How do you cover a greasy patch on a protein while satisfying the charges around it? That is the problem posed by this site on a DUF2218 domain-containing protein from an unclassified Marinobacter. The surface is mostly helical, and it mixes methionine, isoleucine and phenylalanine with lysine, arginine and acidic side chains.

The target sequence: MKKESPPVKTLQTIVAIEQPSLLLNRLCKHFRHKVPAEWDEHQGRVEFKPGLCLLTAEGNRLHILLEAETDSALESLKMILDIHIQRMARKEELELTWESAPT

The starting binder, a nanobody: EVQLAESGGGLVEPGGSLRLSCAASGRDVELYRMGWGRQAPGKQRELVATIIYSGFTEYVDSVKGRFTISRDNAKNTVYLQMNSLKPEDTAVYYCNAAILFSASEGDDSWGQGTQVTVSS

A model of the two together, with the target as the first chain:
């Protein structure tokens, strides 16, 4: 098969938080117990069954990019992140807005 | 890690309706994709409808427009409303749960099954 893979679908969000590297570490450390994950204080990569999650911590922001082959898989990834960010950020007012990202 | 209990199967005439229920129990049920599969005699079991905690659903083409999956998150119960039933829908129907981020493929949980028979 050529290098050209099927189009991936994407969603992204930005979490406004004072210590984005701390949240990055908490998320990736938790997921590492269950799925392949690699990260440092600025970037993270988590390979979920439905697809890929990429995290970037910069300033007071944690950027999260989700990639999957189907809308169903993207919704699953979104659900995973929504639940875990609520649990680990411990900010009840933290509401995530997801939007499509350029490929 | 999730226990599943199905109910609602039975005998119905073509064109009729049935509603299947599946109660799920266990920890972190909200992290599971829930669904219904079916297995007709001599065929492989296949998922026909799925739903996640947010309410996002998917259906196979053969049941679109006739079957509706829903979930009551407060009761951890998933329903399959089956309308306009055809003899081809005759099968054992199984509740299914799969954790969304599992690293292991094929680790789905399946219920014991409930028979649906569409016949005159």

All structures and binding outcomes here are computed rather than measured. Residues are numbered sequentially along each chain, without an antibody numbering scheme.

The nanobody starts with all three binding loops engaged. CDR1 meets the target's Ile83, His84 and Arg87, CDR2 lies against its Ser72, Glu75 and Met79, and CDR3 covers the area around its Phe48 and Ile80. A script makes each candidate by substituting residues in the incumbent, the best design so far.

## Candidate 1: Two phenylalanines

Phe56→Leu with Phe101→Ile produces much looser predicted binding than the starting design. The binder's Phe56 normally rests on target Ser72 and Glu75, while its Phe101 sits among target Lys34, Phe48, Ile80 and His84. Smaller aliphatic groups may fill these spaces poorly, but the variant cannot be placed reliably, so its contacts are unknown.

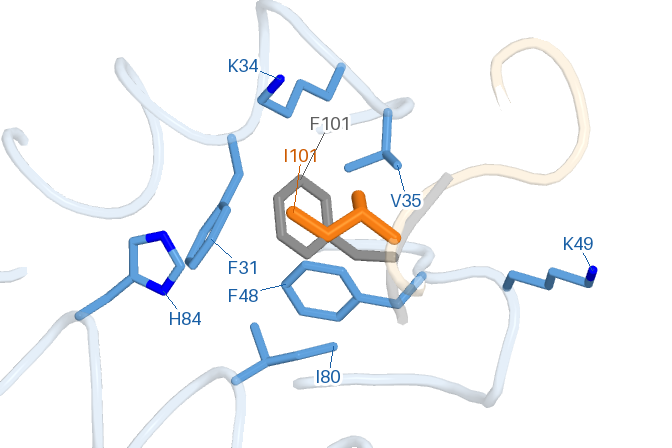
Phe101→Ile is shown with the old side chain in gray, the new in orange, and target residues including Phe48, Ile80 and His84 in blue. In every panel, a dashed line is a polar contact in that particular model; the discussion ignores those that don't recur across predictions.

## Candidate 2: Position 102

Predicted binding by the Ser102→Phe variant surpasses that of the incumbent. In CDR3, the serine only grazes target Val35 and Lys49, whereas the phenylalanine settles against Val35. The gain probably comes from covering nonpolar surface that serine hardly reaches. Phe102 is carried forward.

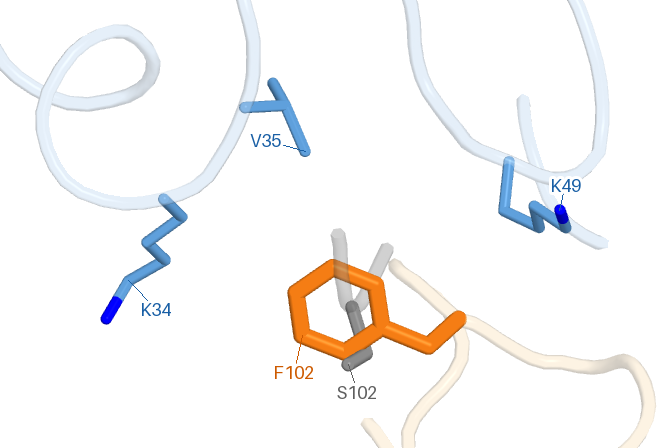
Ser102→Phe appears beside target Lys34, Val35 and Lys49.

## Candidate 3: Two leucines

When Leu31→Phe and Leu100→Ile are introduced, modelled binding declines sharply. In the incumbent, Leu31 of CDR1 touches target Ile83 and His84, and Leu100 of CDR3 touches target Ser76, Met79 and Ile80. Both replacements are hydrophobic, which suggests a problem of shape, though there is no dependable pose to confirm it. Both leucines stay.

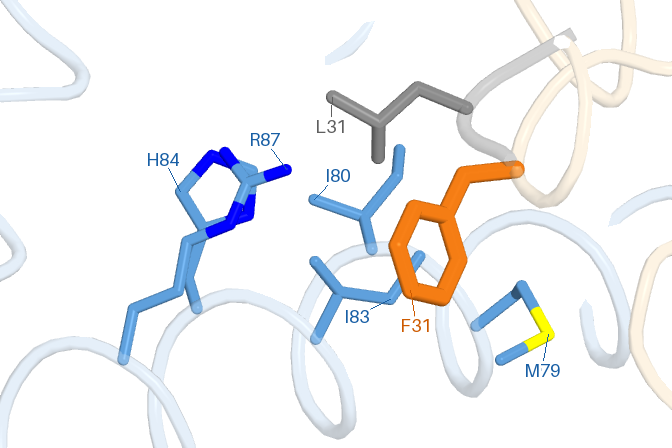
Leu31→Phe is overlaid on the earlier pose near target Ile83 and His84.

## Candidate 4: Polar groups for rings

Judged against the incumbent, Phe56→Thr with Phe101→Glu confers greatly diminished predicted binding. The binder's Phe56 now lies along target Asp71, Ser72 and Glu75. Its Phe101 occupies a pocket lined partly by target Phe31, Phe48 and Ile80, and makes a backbone hydrogen bond to target Lys49. Burying a carboxylate there is probably costly, although the variant's position is uncertain and either substitution could be responsible.

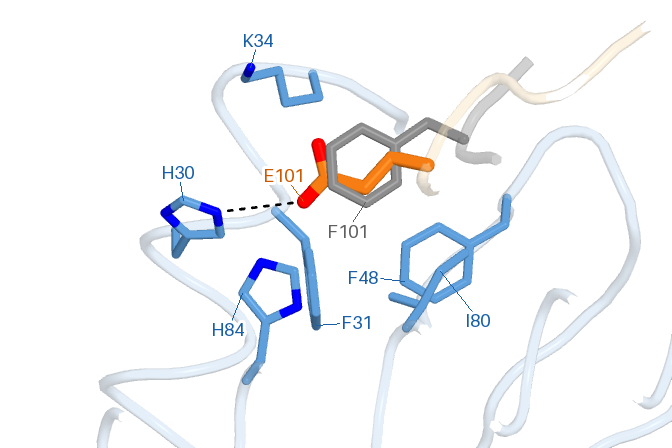
Phe101→Glu appears among target Phe31, Phe48, Ile80 and His84.

## Candidate 5: A bulkier CDR2

Ser54→Gln with Phe56→Trp produces far looser computed binding than the incumbent. The binder's Ser54 only brushes target Glu75 and Met79, while its Phe56 already lies against the helix. Enlarging both may crowd the loop, but no trustworthy structure emerges to show it.

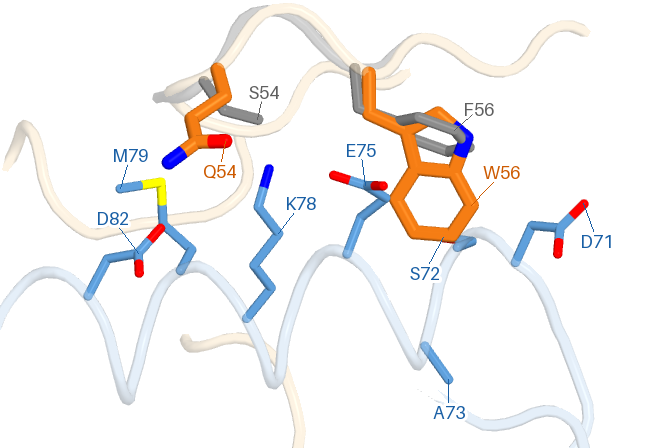
Ser54→Gln and Phe56→Trp are overlaid on the earlier pose near target Ser72, Glu75 and Met79.

## Candidate 6: Position 31

Predicted binding by the Leu31→Ser variant trails far behind that of the incumbent. With just one substitution, the loss can be assigned to this CDR1 position. The new pose is unresolved, but serine is presumably too small and polar to replace leucine against target Ile83 and His84.

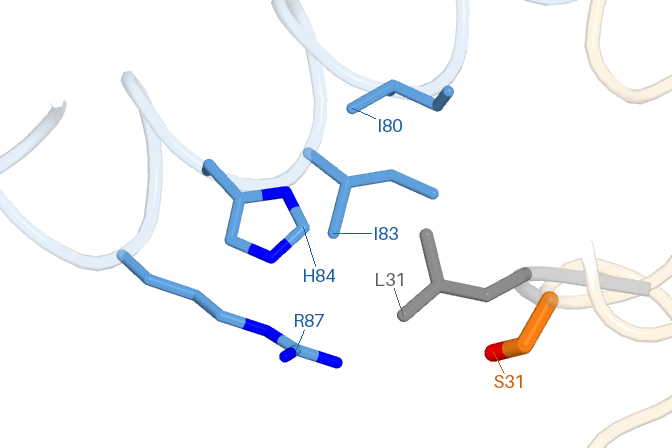
Leu31→Ser is overlaid on the earlier pose beside target Ile83 and His84.

## Candidate 7: Charge in CDR2

When Phe56→Arg and Glu58→Ser enter the incumbent, expected binding falls steeply. Arginine might seem a natural partner for target Asp71 and Glu75, yet the variant finds no convincing placement. The pair removes both the aromatic ring and the glutamate that hydrogen-bonds to target Ser72, and either loss may matter.

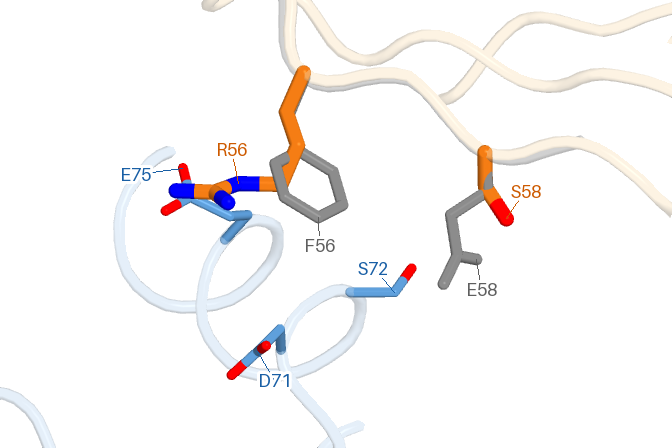
Phe56→Arg and Glu58→Ser are overlaid on the earlier pose near target Asp71, Ser72 and Glu75.

## Candidate 8: Proline in CDR2

Relative to the incumbent, Ser54→Pro with Phe56→Leu confers much weaker modelled binding. The binder's Ser54 has little contact to lose, but proline could distort the loop, and leucine lacks the flat face that Phe56 presents to target Asp71, Ser72 and Glu75. Without a reliable pose, both explanations remain inferences.

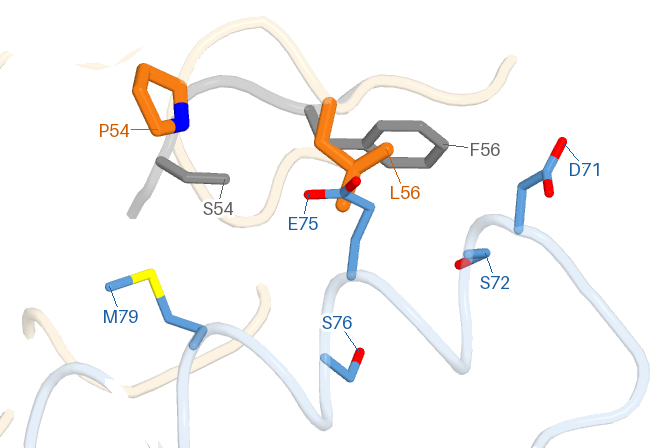
Ser54→Pro and Phe56→Leu are overlaid on the earlier pose near target Ser72, Glu75 and Met79.

## Candidate 9: Glycine and tyrosine

Phe56→Gly with Phe102→Tyr produces much looser predicted binding than the incumbent. Glycine removes the CDR2 side chain altogether, while tyrosine adds a hydroxyl to the ring that touches target Val35. The glycine is the more drastic change and the likelier cause, but the complex is too uncertain to tell.

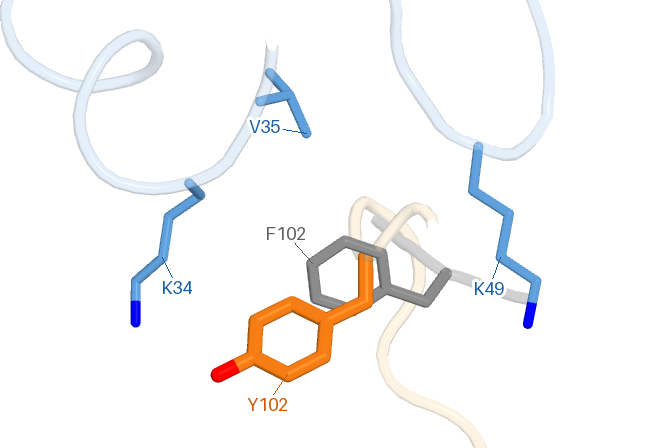
Phe102→Tyr appears beside target Lys34, Val35 and Lys49.

## Candidate 10: Two new charges

Computed binding by the variant carrying Ile52→Arg and Phe102→Asp falls far short of the incumbent's. The binder's Ile52 leans on target Glu75, and its Phe102 on target Val35. Each new charge has an opposite charge nearby on the target, yet no credible pose results. Possible salt bridges seem a poor trade for the existing packing.

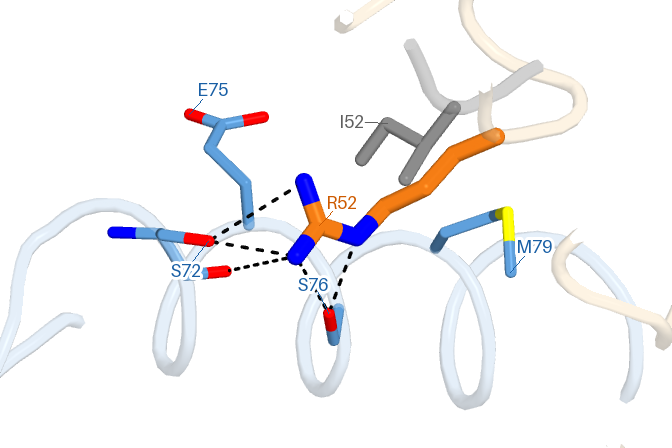
Ile52→Arg appears near target Ser72, Glu75, Ser76 and Met79.

## Candidate 11: Positions 53 and 103

When Tyr53→His and Ala103→Val are introduced into the incumbent, predicted binding improves. In CDR2, histidine keeps the contact that tyrosine makes with target Met79. In CDR3, valine reaches target Pro50, where alanine has no consistent contact. That added nonpolar contact may help, though the two effects cannot be separated. Both substitutions are kept.

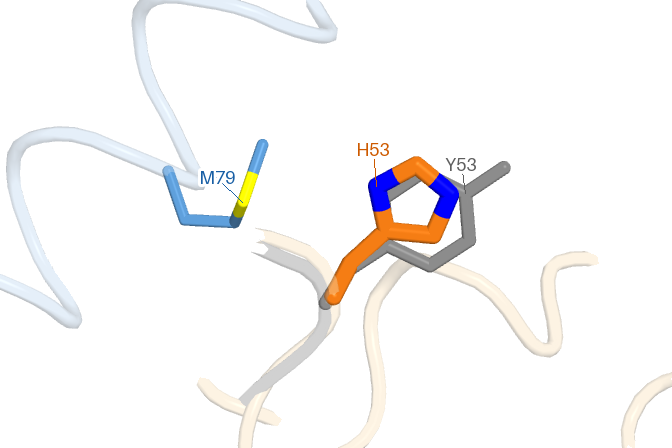
Tyr53→His appears next to target Met79.

## Candidate 12: Two glutamates

Judged against the new incumbent, Glu30→Asn with Glu105→Lys confers sharply diminished modelled binding. The binder's Glu30 touches target Ile83 and forms a salt bridge with Arg87, while its Glu105 pairs with target Lys49. Neutralizing one charge and reversing the other probably forfeits both bridges, although the variant's contacts cannot be established.

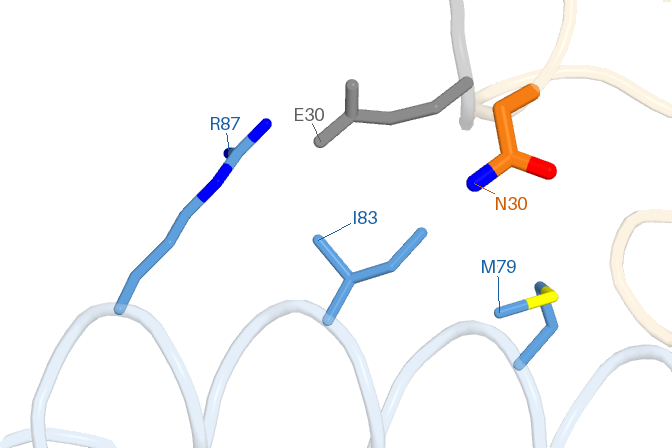
Glu30→Asn is overlaid on the earlier pose near target Met79, Ile83 and Arg87.

## Candidate 13: Positions 101 and 108

Phe101→Tyr with Asp108→Gly produces tighter predicted binding than the incumbent. Tyrosine retains the packing against target Lys34, Phe48, Ile80 and His84, along with the backbone bond to Lys49. It loses contact with target Phe31 but adds a hydrogen bond to His84, a plausible source of the gain. Binder position 108 makes no lasting contact before or after, though an indirect effect is possible. Both substitutions go forward.

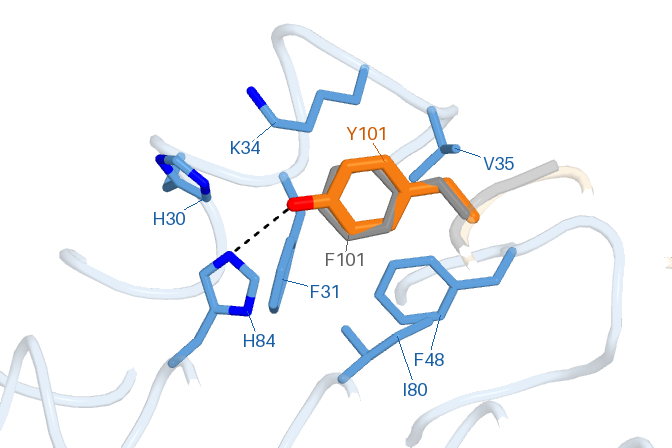
Phe101→Tyr appears among target Phe31, Lys34, Phe48, Ile80 and His84.

## Candidate 14: Positions 99 and 102

Expected binding by the variant with Ile99→Pro and Phe102→Ser lags far behind that of the incumbent. Serine gives up the ring's contact with target Val35 and only skims Lys49, consistent with candidate 2. Neither residue at binder position 99 steadily touches the target, so any harm from proline would probably come through the shape of CDR3.

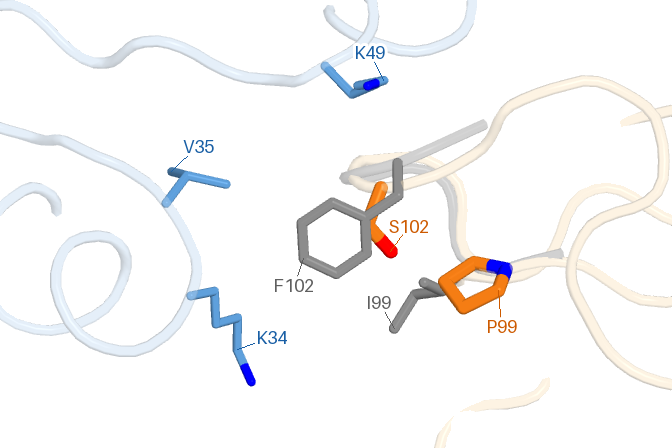
Ile99→Pro and Phe102→Ser appear with target Lys34, Val35 and Lys49.

## Candidate 15: Positions 102 and 104

When Phe102→Tyr and Ser104→Pro enter the incumbent, computed binding improves. Tyrosine still rests on target Val35 and Lys49 and adds a hydrogen bond to the backbone of Lys34. Proline gives up serine's hydrogen bond to the target's Lys49 backbone, but may stiffen the loop usefully. The binder's Tyr101 also picks up contact with target Phe31.

Both substitutions are kept. Tyrosine's acceptance here, albeit in a changed background, strengthens the suspicion that glycine is the trouble in candidate 9.

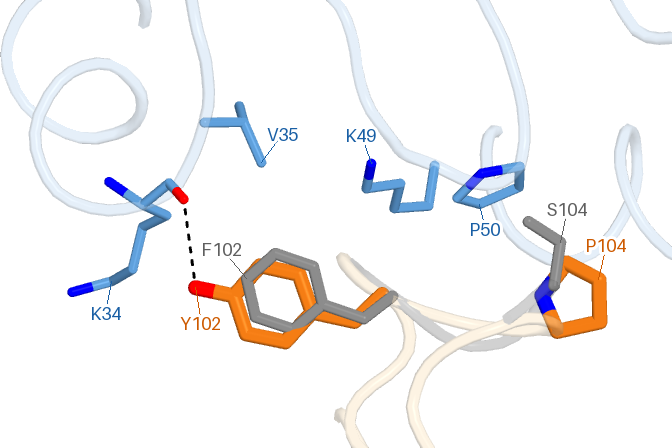
Phe102→Tyr and Ser104→Pro appear beside target Lys34, Val35, Lys49 and Pro50.

## Candidate 16: Arginine and isoleucine

Set against the incumbent, Phe56→Arg with Val103→Ile confers much poorer predicted binding. By now the binder's Val103 makes only glancing contact with target Lys49, Pro50 and Ser76, while its Phe56 still covers target Asp71, Ser72 and Glu75. Losing that ring is the likelier cause, though the variant has no well-defined pose.

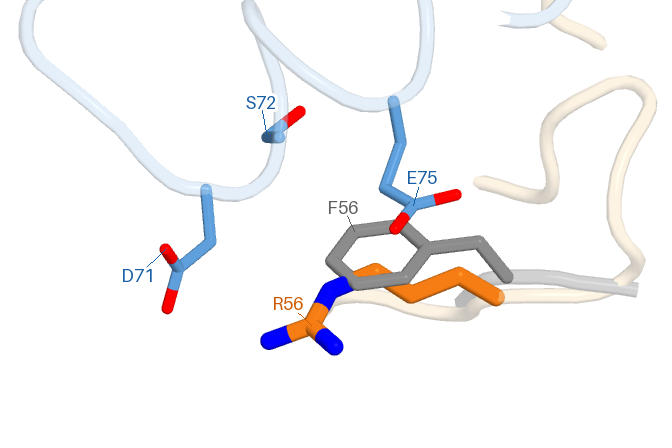
Phe56→Arg is overlaid on the earlier pose beside target Asp71, Ser72 and Glu75.

## Candidate 17: Tryptophan and valine

Phe56→Trp with Leu100→Val produces far looser modelled binding than the incumbent. Tryptophan touches the same target residues as phenylalanine, while the shorter valine keeps target Met79 and Ile80 but loses Ser76. Elsewhere, binder Glu58 loses its hydrogen bond to target Ser72, and binder Tyr102 comes away from target Lys49. Changing side-chain size seems to disturb neighboring contacts too, and the incumbent stands.

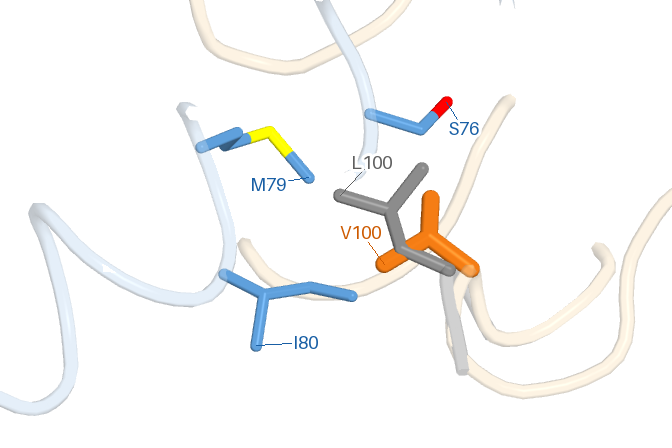
Leu100→Val appears beside target Ser76, Met79 and Ile80.

## What this target wants

The best design overall is candidate 15, which is predicted to bind far better than the start. It carries Tyr53→His, Phe101→Tyr, Ser102→Tyr, Ala103→Val, Ser104→Pro and Asp108→Gly, and its interface is modelled with confidence.

Its sequence: EVQLAESGGGLVEPGGSLRLSCAASGRDVELYRMGWGRQAPGKQRELVATIIHSGFTEYVDSVKGRFTISRDNAKNTVYLQMNSLKPEDTAVYYCNAAILYYVPEGDGSWGQGTQVTVSS

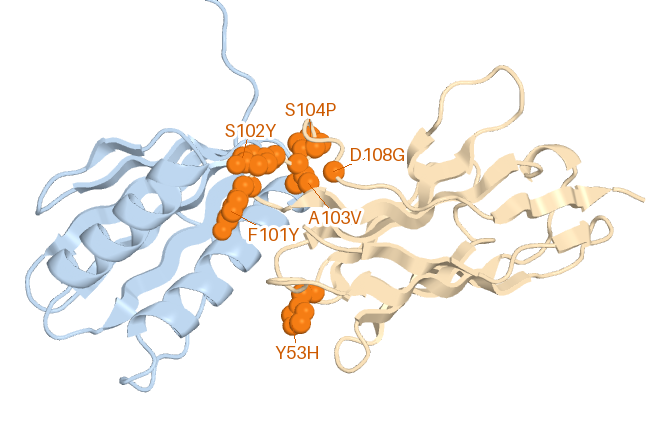
The whole final complex shows the target in pale blue and the binder in pale orange, with side chains that differ from the start as orange spheres.

In CDR3, the predictions favor aromatic rings at binder positions 101 and 102. The first fills the pocket around target Phe31, Phe48 and Ile80, and the second covers target Val35. Tyrosine suits both, adding hydrogen bonds to the target's His84 and Lys34 backbone, although each tyrosine arrives with another substitution.

Along the target's helix, they favor leucines at binder positions 31 and 100, facing the stretch from Ser76 to His84. They also favor keeping binder Phe56 against target Asp71, Ser72 and Glu75, supported in CDR2 by Ile52, a ring at 53 and the hydrogen bond from Glu58. Every candidate that replaces Phe56 fares much worse, though none replaces it alone. The target's basic residues are met by acids, with binder Asp28 and Glu30 pairing with target Arg87, and binder Glu105 with target Lys49.

The predictions argue against removing those salt bridges, putting charged or small polar groups at the packing positions, or assuming that one hydrophobic shape can stand in for another. They favor keeping the existing fit and adding nonpolar contacts and hydrogen bonds around it.